# Designing a minibinder for a DUF4878 protein

The target is a DUF4878 domain-containing protein from Bacillaceae.

Target sequence: MAILCVLAAWFVHSISKSEQEQVIDKFYKSEQEGDFGSSWNLFHSSMKDRFSKNAYVTERSHIYMGHFGVQTFDYEIGNMKKIDDWQNPGTSQKETVYQTEVKLLFKSKFGTFSILQKVYVVKEKEKWVVLWEYENR

Starting binder: SAAALLKFVVDMLQSEFNKPSIVEVEFPPSSVAALREAAVVAVGDEEKVKGMSKEEMKEAVKKHLEEAASNNPNLKGLTVDVKDDN

Backbone model:
């Protein structure tokens, strides 16, 4: 039993997460901890232009802290998919991006709420950053 | 409370900063009380909910969330599911 658990842990450690998955993990870990300034910092510049850090932190804090504590949600990162020549609807540029789906799970005594949302990562100035797909407003 | 859970879900659906493709709410299977409380909020009439089956209550909650999501122009192709069997 103990030897199998050690081998399983060693095997999981040996399967490296991609850089793209790592940045998504950092983003949602920050969200989970209520550090919405750190998660905002990981956004692509087009997202940062769309909404300010202060507005993001204020709205996220109000929603998440007002109804649930940050310890009430878990997240699961799905399989990564490479997309060449992707165009964000909010820009005219085409990019190579990686897409996944992230499942957020909020548990409580009176029920469980889960969300599935698409998340993109793209390389910007030598850094992998998070990009949500947004339509023009 | 289950009412608070439903309000949280509505707030998430109406936020500019979220773009979910699927939303799922699962109520405890061991007790109908949470589902009934949510259904009363969704329907706005406690007497009407008293006559509802579990399936009718789930559908009322689902419709309420779909209506809340329809007011957010950023949501497109959203799927809403309400369960009570896990």
């Amino acid at each position: 039993m103990a030897i199998l658990c050690v081998l399983a842990a060693w095997f999981v450690h040996s399967i490296s997460k991609s850089e793209q998955e790592q940045v998504i993990d950092k983003f949602y870990k920050s969200e989970q901890e209520g550090d919405f300034g750190s998660s905002w910092n990981l956004f692509h510049s087009s997202m940062k232009d769309r909404f300010s850090k202060n507005a993001y932190v204020t709205e996220r804090s109000h929603i998440y802290m007002g109804h649930f504590g940050v310890q009430t949600f878990d997240y699961e990162i799905g399989n990564m998919k490479k997309i060449d020549d992707w165009q964000n609807p909010g820009t005219s540029q085409k990019e190579t991006v990686y897409q996944t789906e992230v499942k957020l799970l909020f548990k409580s005594k009176f029920g469980t709420f889960s969300i599935l949302q698409k998340v993109y990562v793209v390389k910007e100035k030598e850094k992998w950053v998070v990009l949500w797909e947004y339509e023009n407003r | 409370s289950a009412a608070a859970l439903l309000k949280f879900v509505v707030d998430m659906l109406q936020s500019e900063f979220n773009k979910p493709s699927i939303v799922e709410v699962e109520f405890p299977p061991s007790s109908v009380a949470a589902l009934r409380e949510a259904a009363v909020v969704a329907v706005g009439d406690e007497e009407k909910v008293k006559g509802m089956s579990k399936e009718e209550m789930k559908e009322a909650v689902k419709k309420h969330l779909e209506e809340a999501a329809s007011n957010n122009p950023n949501l497109k192709g959203l799927t809403v599911d309400v369960k009570d069997d896990n």

All structures and outcomes here are computed rather than measured, and real binding may differ.

## The interface edges

For binding to the target, is P73H an upgrade or a downgrade? Neither; it is predicted to be a sideways move. The binder's loop residue Pro73 only grazes target Glu135, and histidine finds no lasting partner. The starting design remains the reference, the best so far, on which the next step builds.

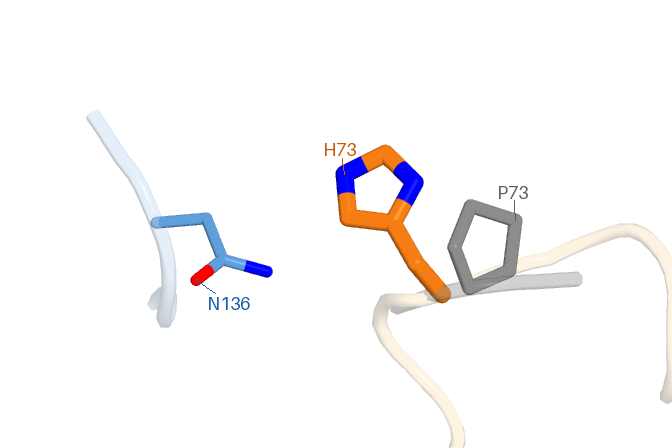
P73H near target Asn136, with the old side chain gray, the new one orange and the target blue. Each close-up shows one of several predicted models, with close polar atoms joined by dashes; the text goes by what most predictions agree on, which may be fewer bonds.

Does F27A weaken or strengthen the association with the target? It is predicted to weaken it greatly. Phe27, on the binder's first strand, merely brushes target Phe110 and Gly111, yet with alanine the binder cannot be placed reliably. Such light contacts do not explain the loss; perhaps the ring supports the binder's own fold. Phe27 stays.

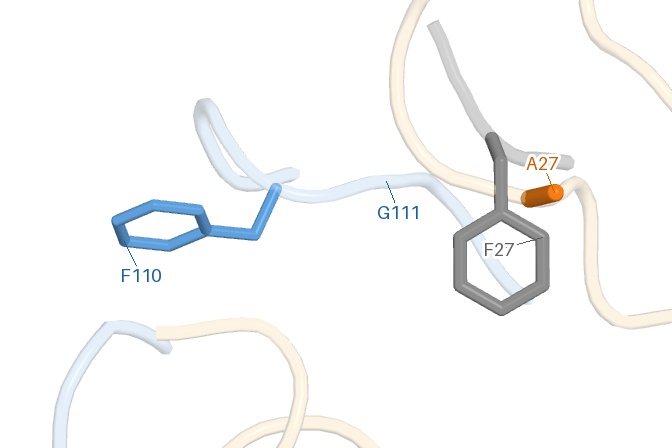
F27A beside target Phe110 and Gly111.

## The first helix and the loops

How do K7S and P20D together affect complex formation? They are predicted to favor it. In the binder's first helix, Lys7 rests against target His67, while serine has no steady partner. In the following loop, Pro20 contacts target Ile115, while aspartate forms a salt bridge with target Lys118. That charge pairing plausibly helps, though this step cannot separate the substitutions. Both enter the reference.

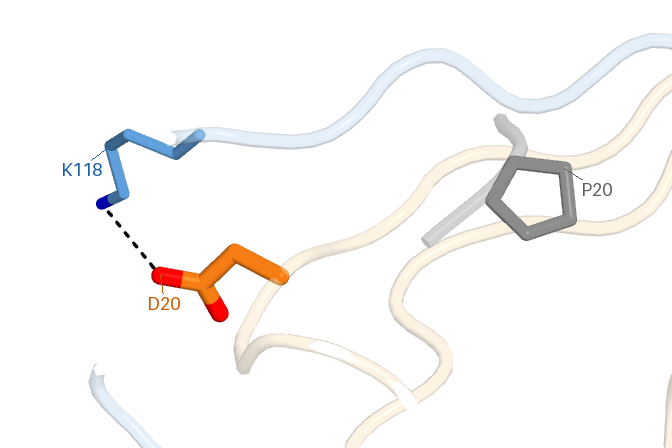
P20D with target Lys118, the old binder overlaid on the new pose.

What is the expected affinity change for F17P? None to speak of. This binder loop position trades target Ile115 for Phe51 and Trp132. Nearby, binder Glu16 loses a salt bridge to target Arg50 but gains a hydrogen bond to target Gln117. Gains and losses may cancel, and the reference keeps Phe17.

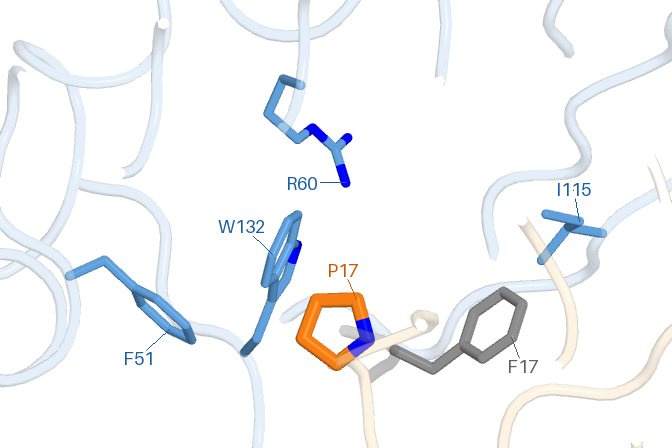
F17P among target Phe51, Arg60, Ile115 and Trp132.

Before V9A goes on an order sheet, does it hurt binding? No, it is predicted to help. Valine and alanine at this binder helix position both touch target Phe113, and binder Asn74 loses contact with target Tyr134. The contacts offer no clear explanation, although a smaller side chain might let the helix settle more comfortably against the ring. Ala9 joins the reference.

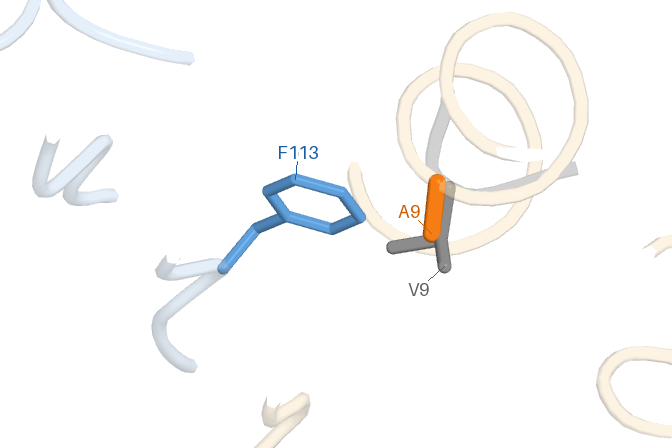
V9A against target Phe113.

Is the D20N and N74D pair an upgrade or a downgrade? A large predicted downgrade. Binder Asp20 has a salt bridge to target Lys118, despite sitting near the like-charged target Glu133; neutral asparagine only skims both. In another binder loop, position 74 exchanges a hydrogen bond to the backbone of target Glu135 for a salt bridge with target Arg50. Losing the Lys118 pairing may be costly, but either substitution could be responsible. Neither is kept.

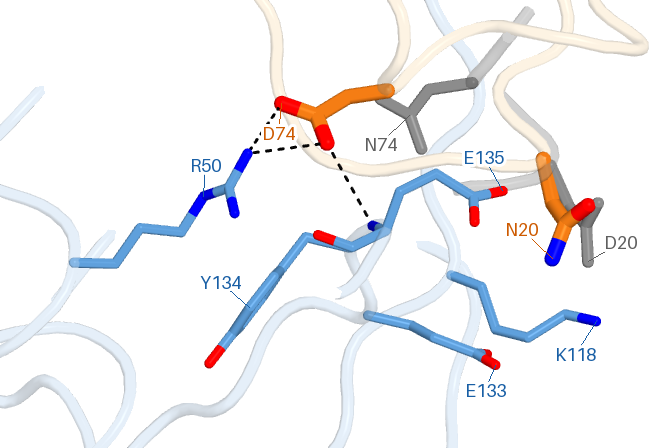
D20N and N74D with target Arg50, Lys118, Glu133, Tyr134 and Glu135.

Does I22H weaken or strengthen the association? It weakens it sharply in the prediction. This binder loop residue keeps its backbone hydrogen bond with target Leu116, but histidine loses isoleucine's snug contact with that leucine. A polar ring is probably a poor replacement for a branched hydrocarbon here. The reference retains Ile22.

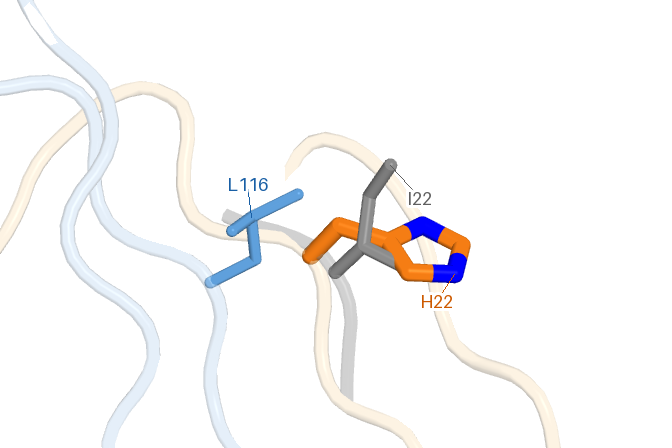
I22H next to target Leu116.

What do A2V and N74D together do to complex formation? They are predicted to leave it about the same. Binder helix position 2 touches target Phe110 either way. Binder position 74 gives up its hydrogen bond to target Glu135 and brings a negative charge near target Glu133 as the pose shifts. Neither is adopted. Tolerance of N74D here suggests that D20N drove the earlier loss, though neither is tested alone.

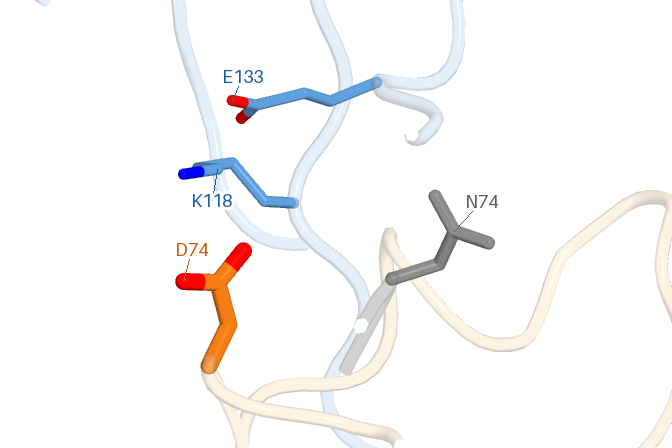
N74D near target Lys118 and Glu133, the old binder overlaid on the new pose.

## The strand pairing and its surroundings

What affinity change is expected for P28E? An increase. Pro28, on the binder's first strand, lies against target Phe110 and Gly111; glutamate instead forms a backbone hydrogen bond with target Thr112. Proline lacks an amide hydrogen and restricts the backbone, so replacing it probably lets the strands pair better. The pose shifts too: binder Leu5 reaches target Thr112 and Phe113, and binder Phe8 reaches target Tyr64. This variant becomes the reference.

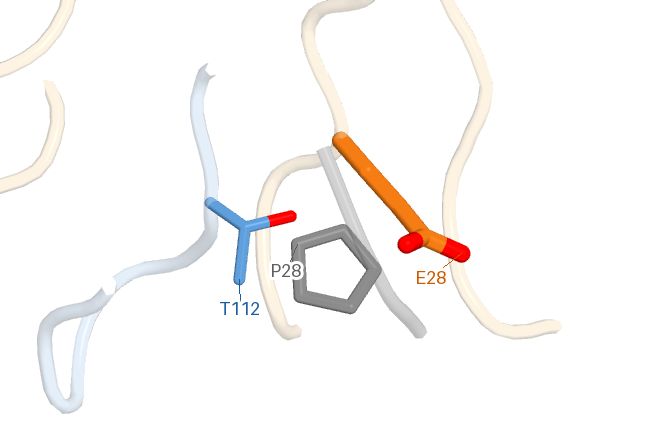
P28E with target Thr112, the old binder overlaid on the new pose.

Would ordering E26L mean sacrificing binding? No, it is predicted to be essentially neutral. On the binder's strand, Glu26 hydrogen-bonds to target Ser114 through both backbone and side chain. Leucine keeps only the backbone link, suggesting that the other adds little. The reference is unchanged.

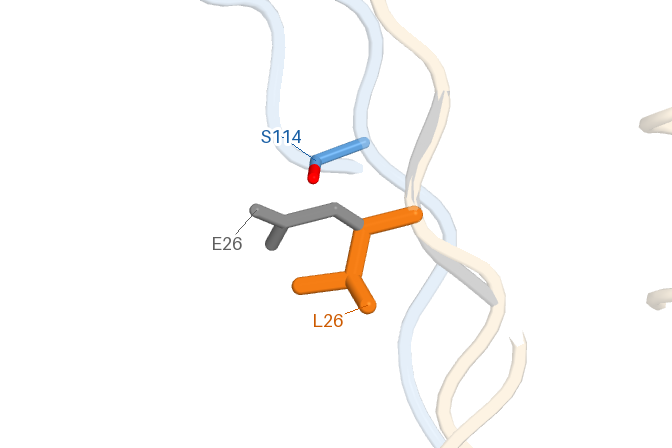
E26L beside target Ser114.

For binding, is S30T an upgrade or a downgrade? Neither, according to the prediction. In the binder loop just past the strand, serine and threonine both hydrogen-bond to the backbone of target Lys109 and Phe110 and nestle against the latter. Their shared hydroxyl probably makes them interchangeable. Ser30 stays.

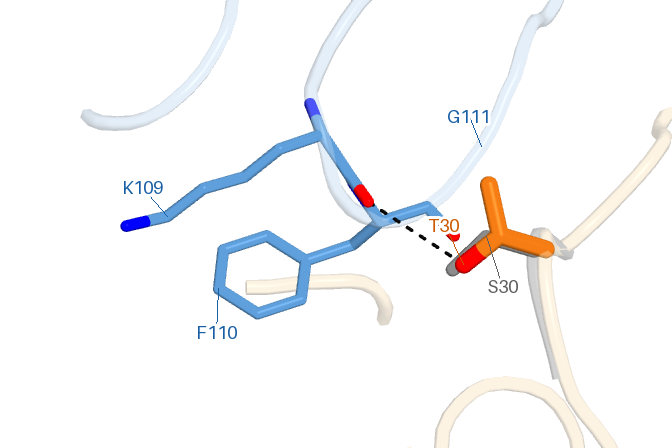
S30T alongside target Lys109, Phe110 and Gly111.

Do M12A and E28P together weaken or strengthen the association? They are predicted to weaken it. Met12 reaches from the binder's helix to target Ile63, Tyr64 and Phe113, whereas the short alanine reaches only Phe113. Proline at binder position 28 touches target Thr112 but loses the backbone hydrogen bond. Both losses plausibly contribute, in unknown shares, and neither substitution is carried forward.

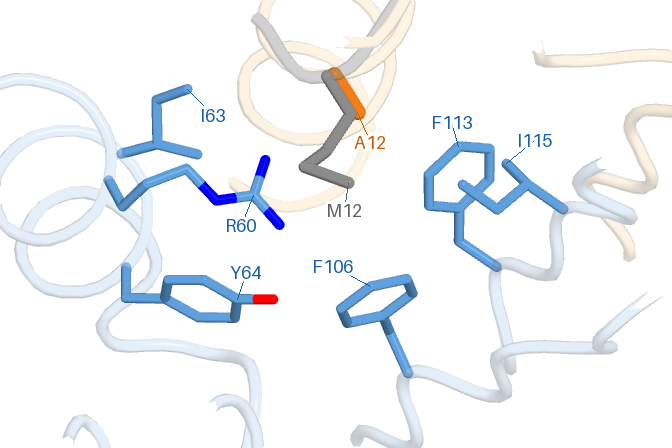
M12A among target Arg60, Ile63, Tyr64, Phe106, Phe113 and Ile115.

How does E28M affect complex formation? It is predicted to make little difference. Methionine preserves the binder's backbone hydrogen bond with target Thr112. Since charged and nonpolar side chains fare alike, the earlier gain at this position probably comes from removing proline. The reference keeps Glu28.

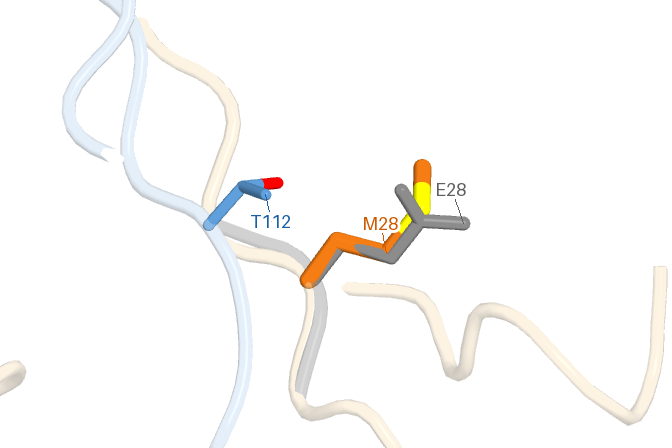
E28M next to target Thr112.

What is the expected affinity change for D20P? A decrease. In the current pose, binder Asp20 lies against target Tyr134 and Glu135 and hydrogen-bonds to the latter's backbone. Proline loses that bond and sits against target Gln117 and Trp132 instead. Aspartate thus seems useful even without its earlier salt bridge, though proline may also distort the loop. Asp20 stays.

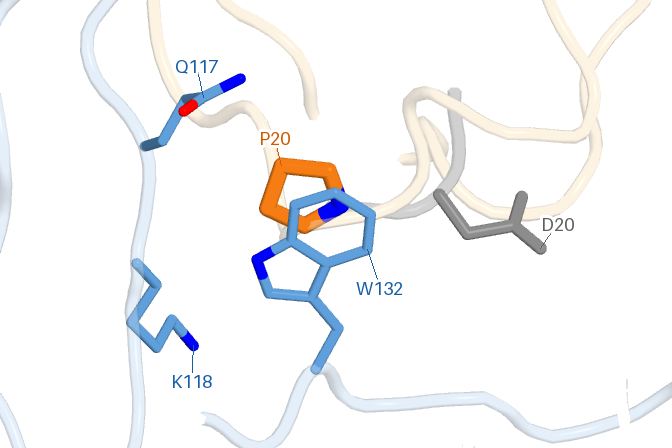
D20P with target Gln117, Lys118 and Trp132, the old binder overlaid on the new pose.

If V23A goes into the order, does binding suffer? No, the predicted effect is about neutral. On the binder's strand, alanine loses valine's side-chain contact with target Leu116 but keeps the backbone hydrogen bond, which appears to matter more at this position. The reference retains Val23.

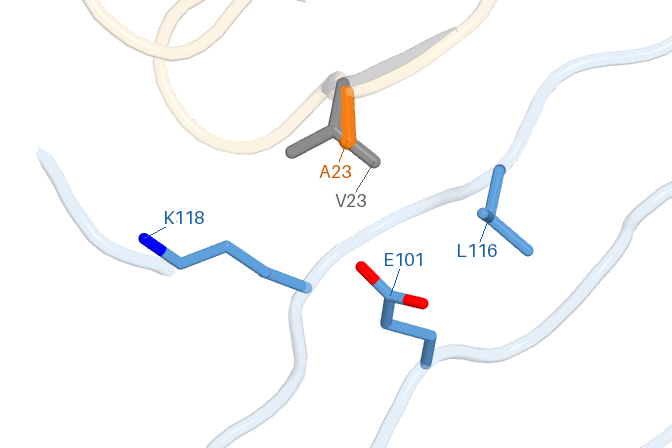
V23A near target Glu101, Leu116 and Lys118.

## The helix face

Is F8S an upgrade or a downgrade for binding? A predicted downgrade. Phe8 extends from the binder's helix into a largely hydrophobic patch formed by target Ile63, Tyr64, His67, Val70, Phe106 and Phe113. Serine hydrogen-bonds to the backbone of target His67 and Phe68 but leaves most of that patch untouched. The new bonds apparently cannot replace a buried aromatic ring, and Phe8 stays.

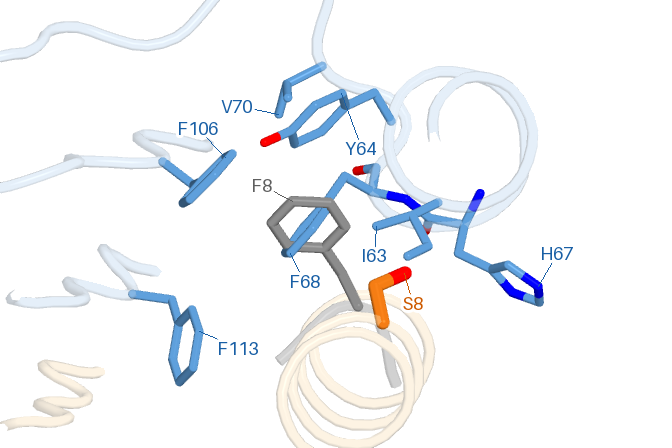
F8S among target Ile63, Tyr64, His67, Phe68, Val70, Phe106 and Phe113.

## The whole interface

The best design carries K7S, V9A, P20D and P28E. Its interface is modelled with confidence, and it is predicted to bind far better than the starting design.

Final binder: SAAALLSFAVDMLQSEFNKDSIVEVEFEPSSVAALREAAVVAVGDEEKVKGMSKEEMKEAVKKHLEEAASNNPNLKGLTVDVKDDN

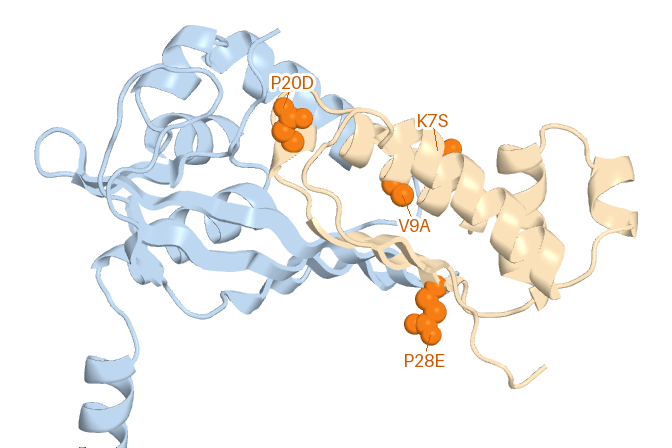
The final complex, with the target pale blue, the binder pale orange and the substituted side chains as orange spheres.

On the binder's helix, the predictions favor an aromatic ring at position 8 and probably a long nonpolar side chain at 12, covering target Ile63, Tyr64 and Phe113, with a small alanine at 9. In the loop, they favor aspartate at 20 and a hydrophobic isoleucine at 22.

Along the binder's strand, they favor backbone pairing with target Thr112, Ser114 and Leu116. Binder positions 23, 26 and 28 tolerate the tested side chains that preserve this pairing, and either serine or threonine serves at 30. Phe27 is worth keeping, however modest its contacts look.

The predictions argue against proline at binder positions 20 or 28, histidine at 22, combining D20N with N74D, and shrinking the phenylalanine at 8 or 27.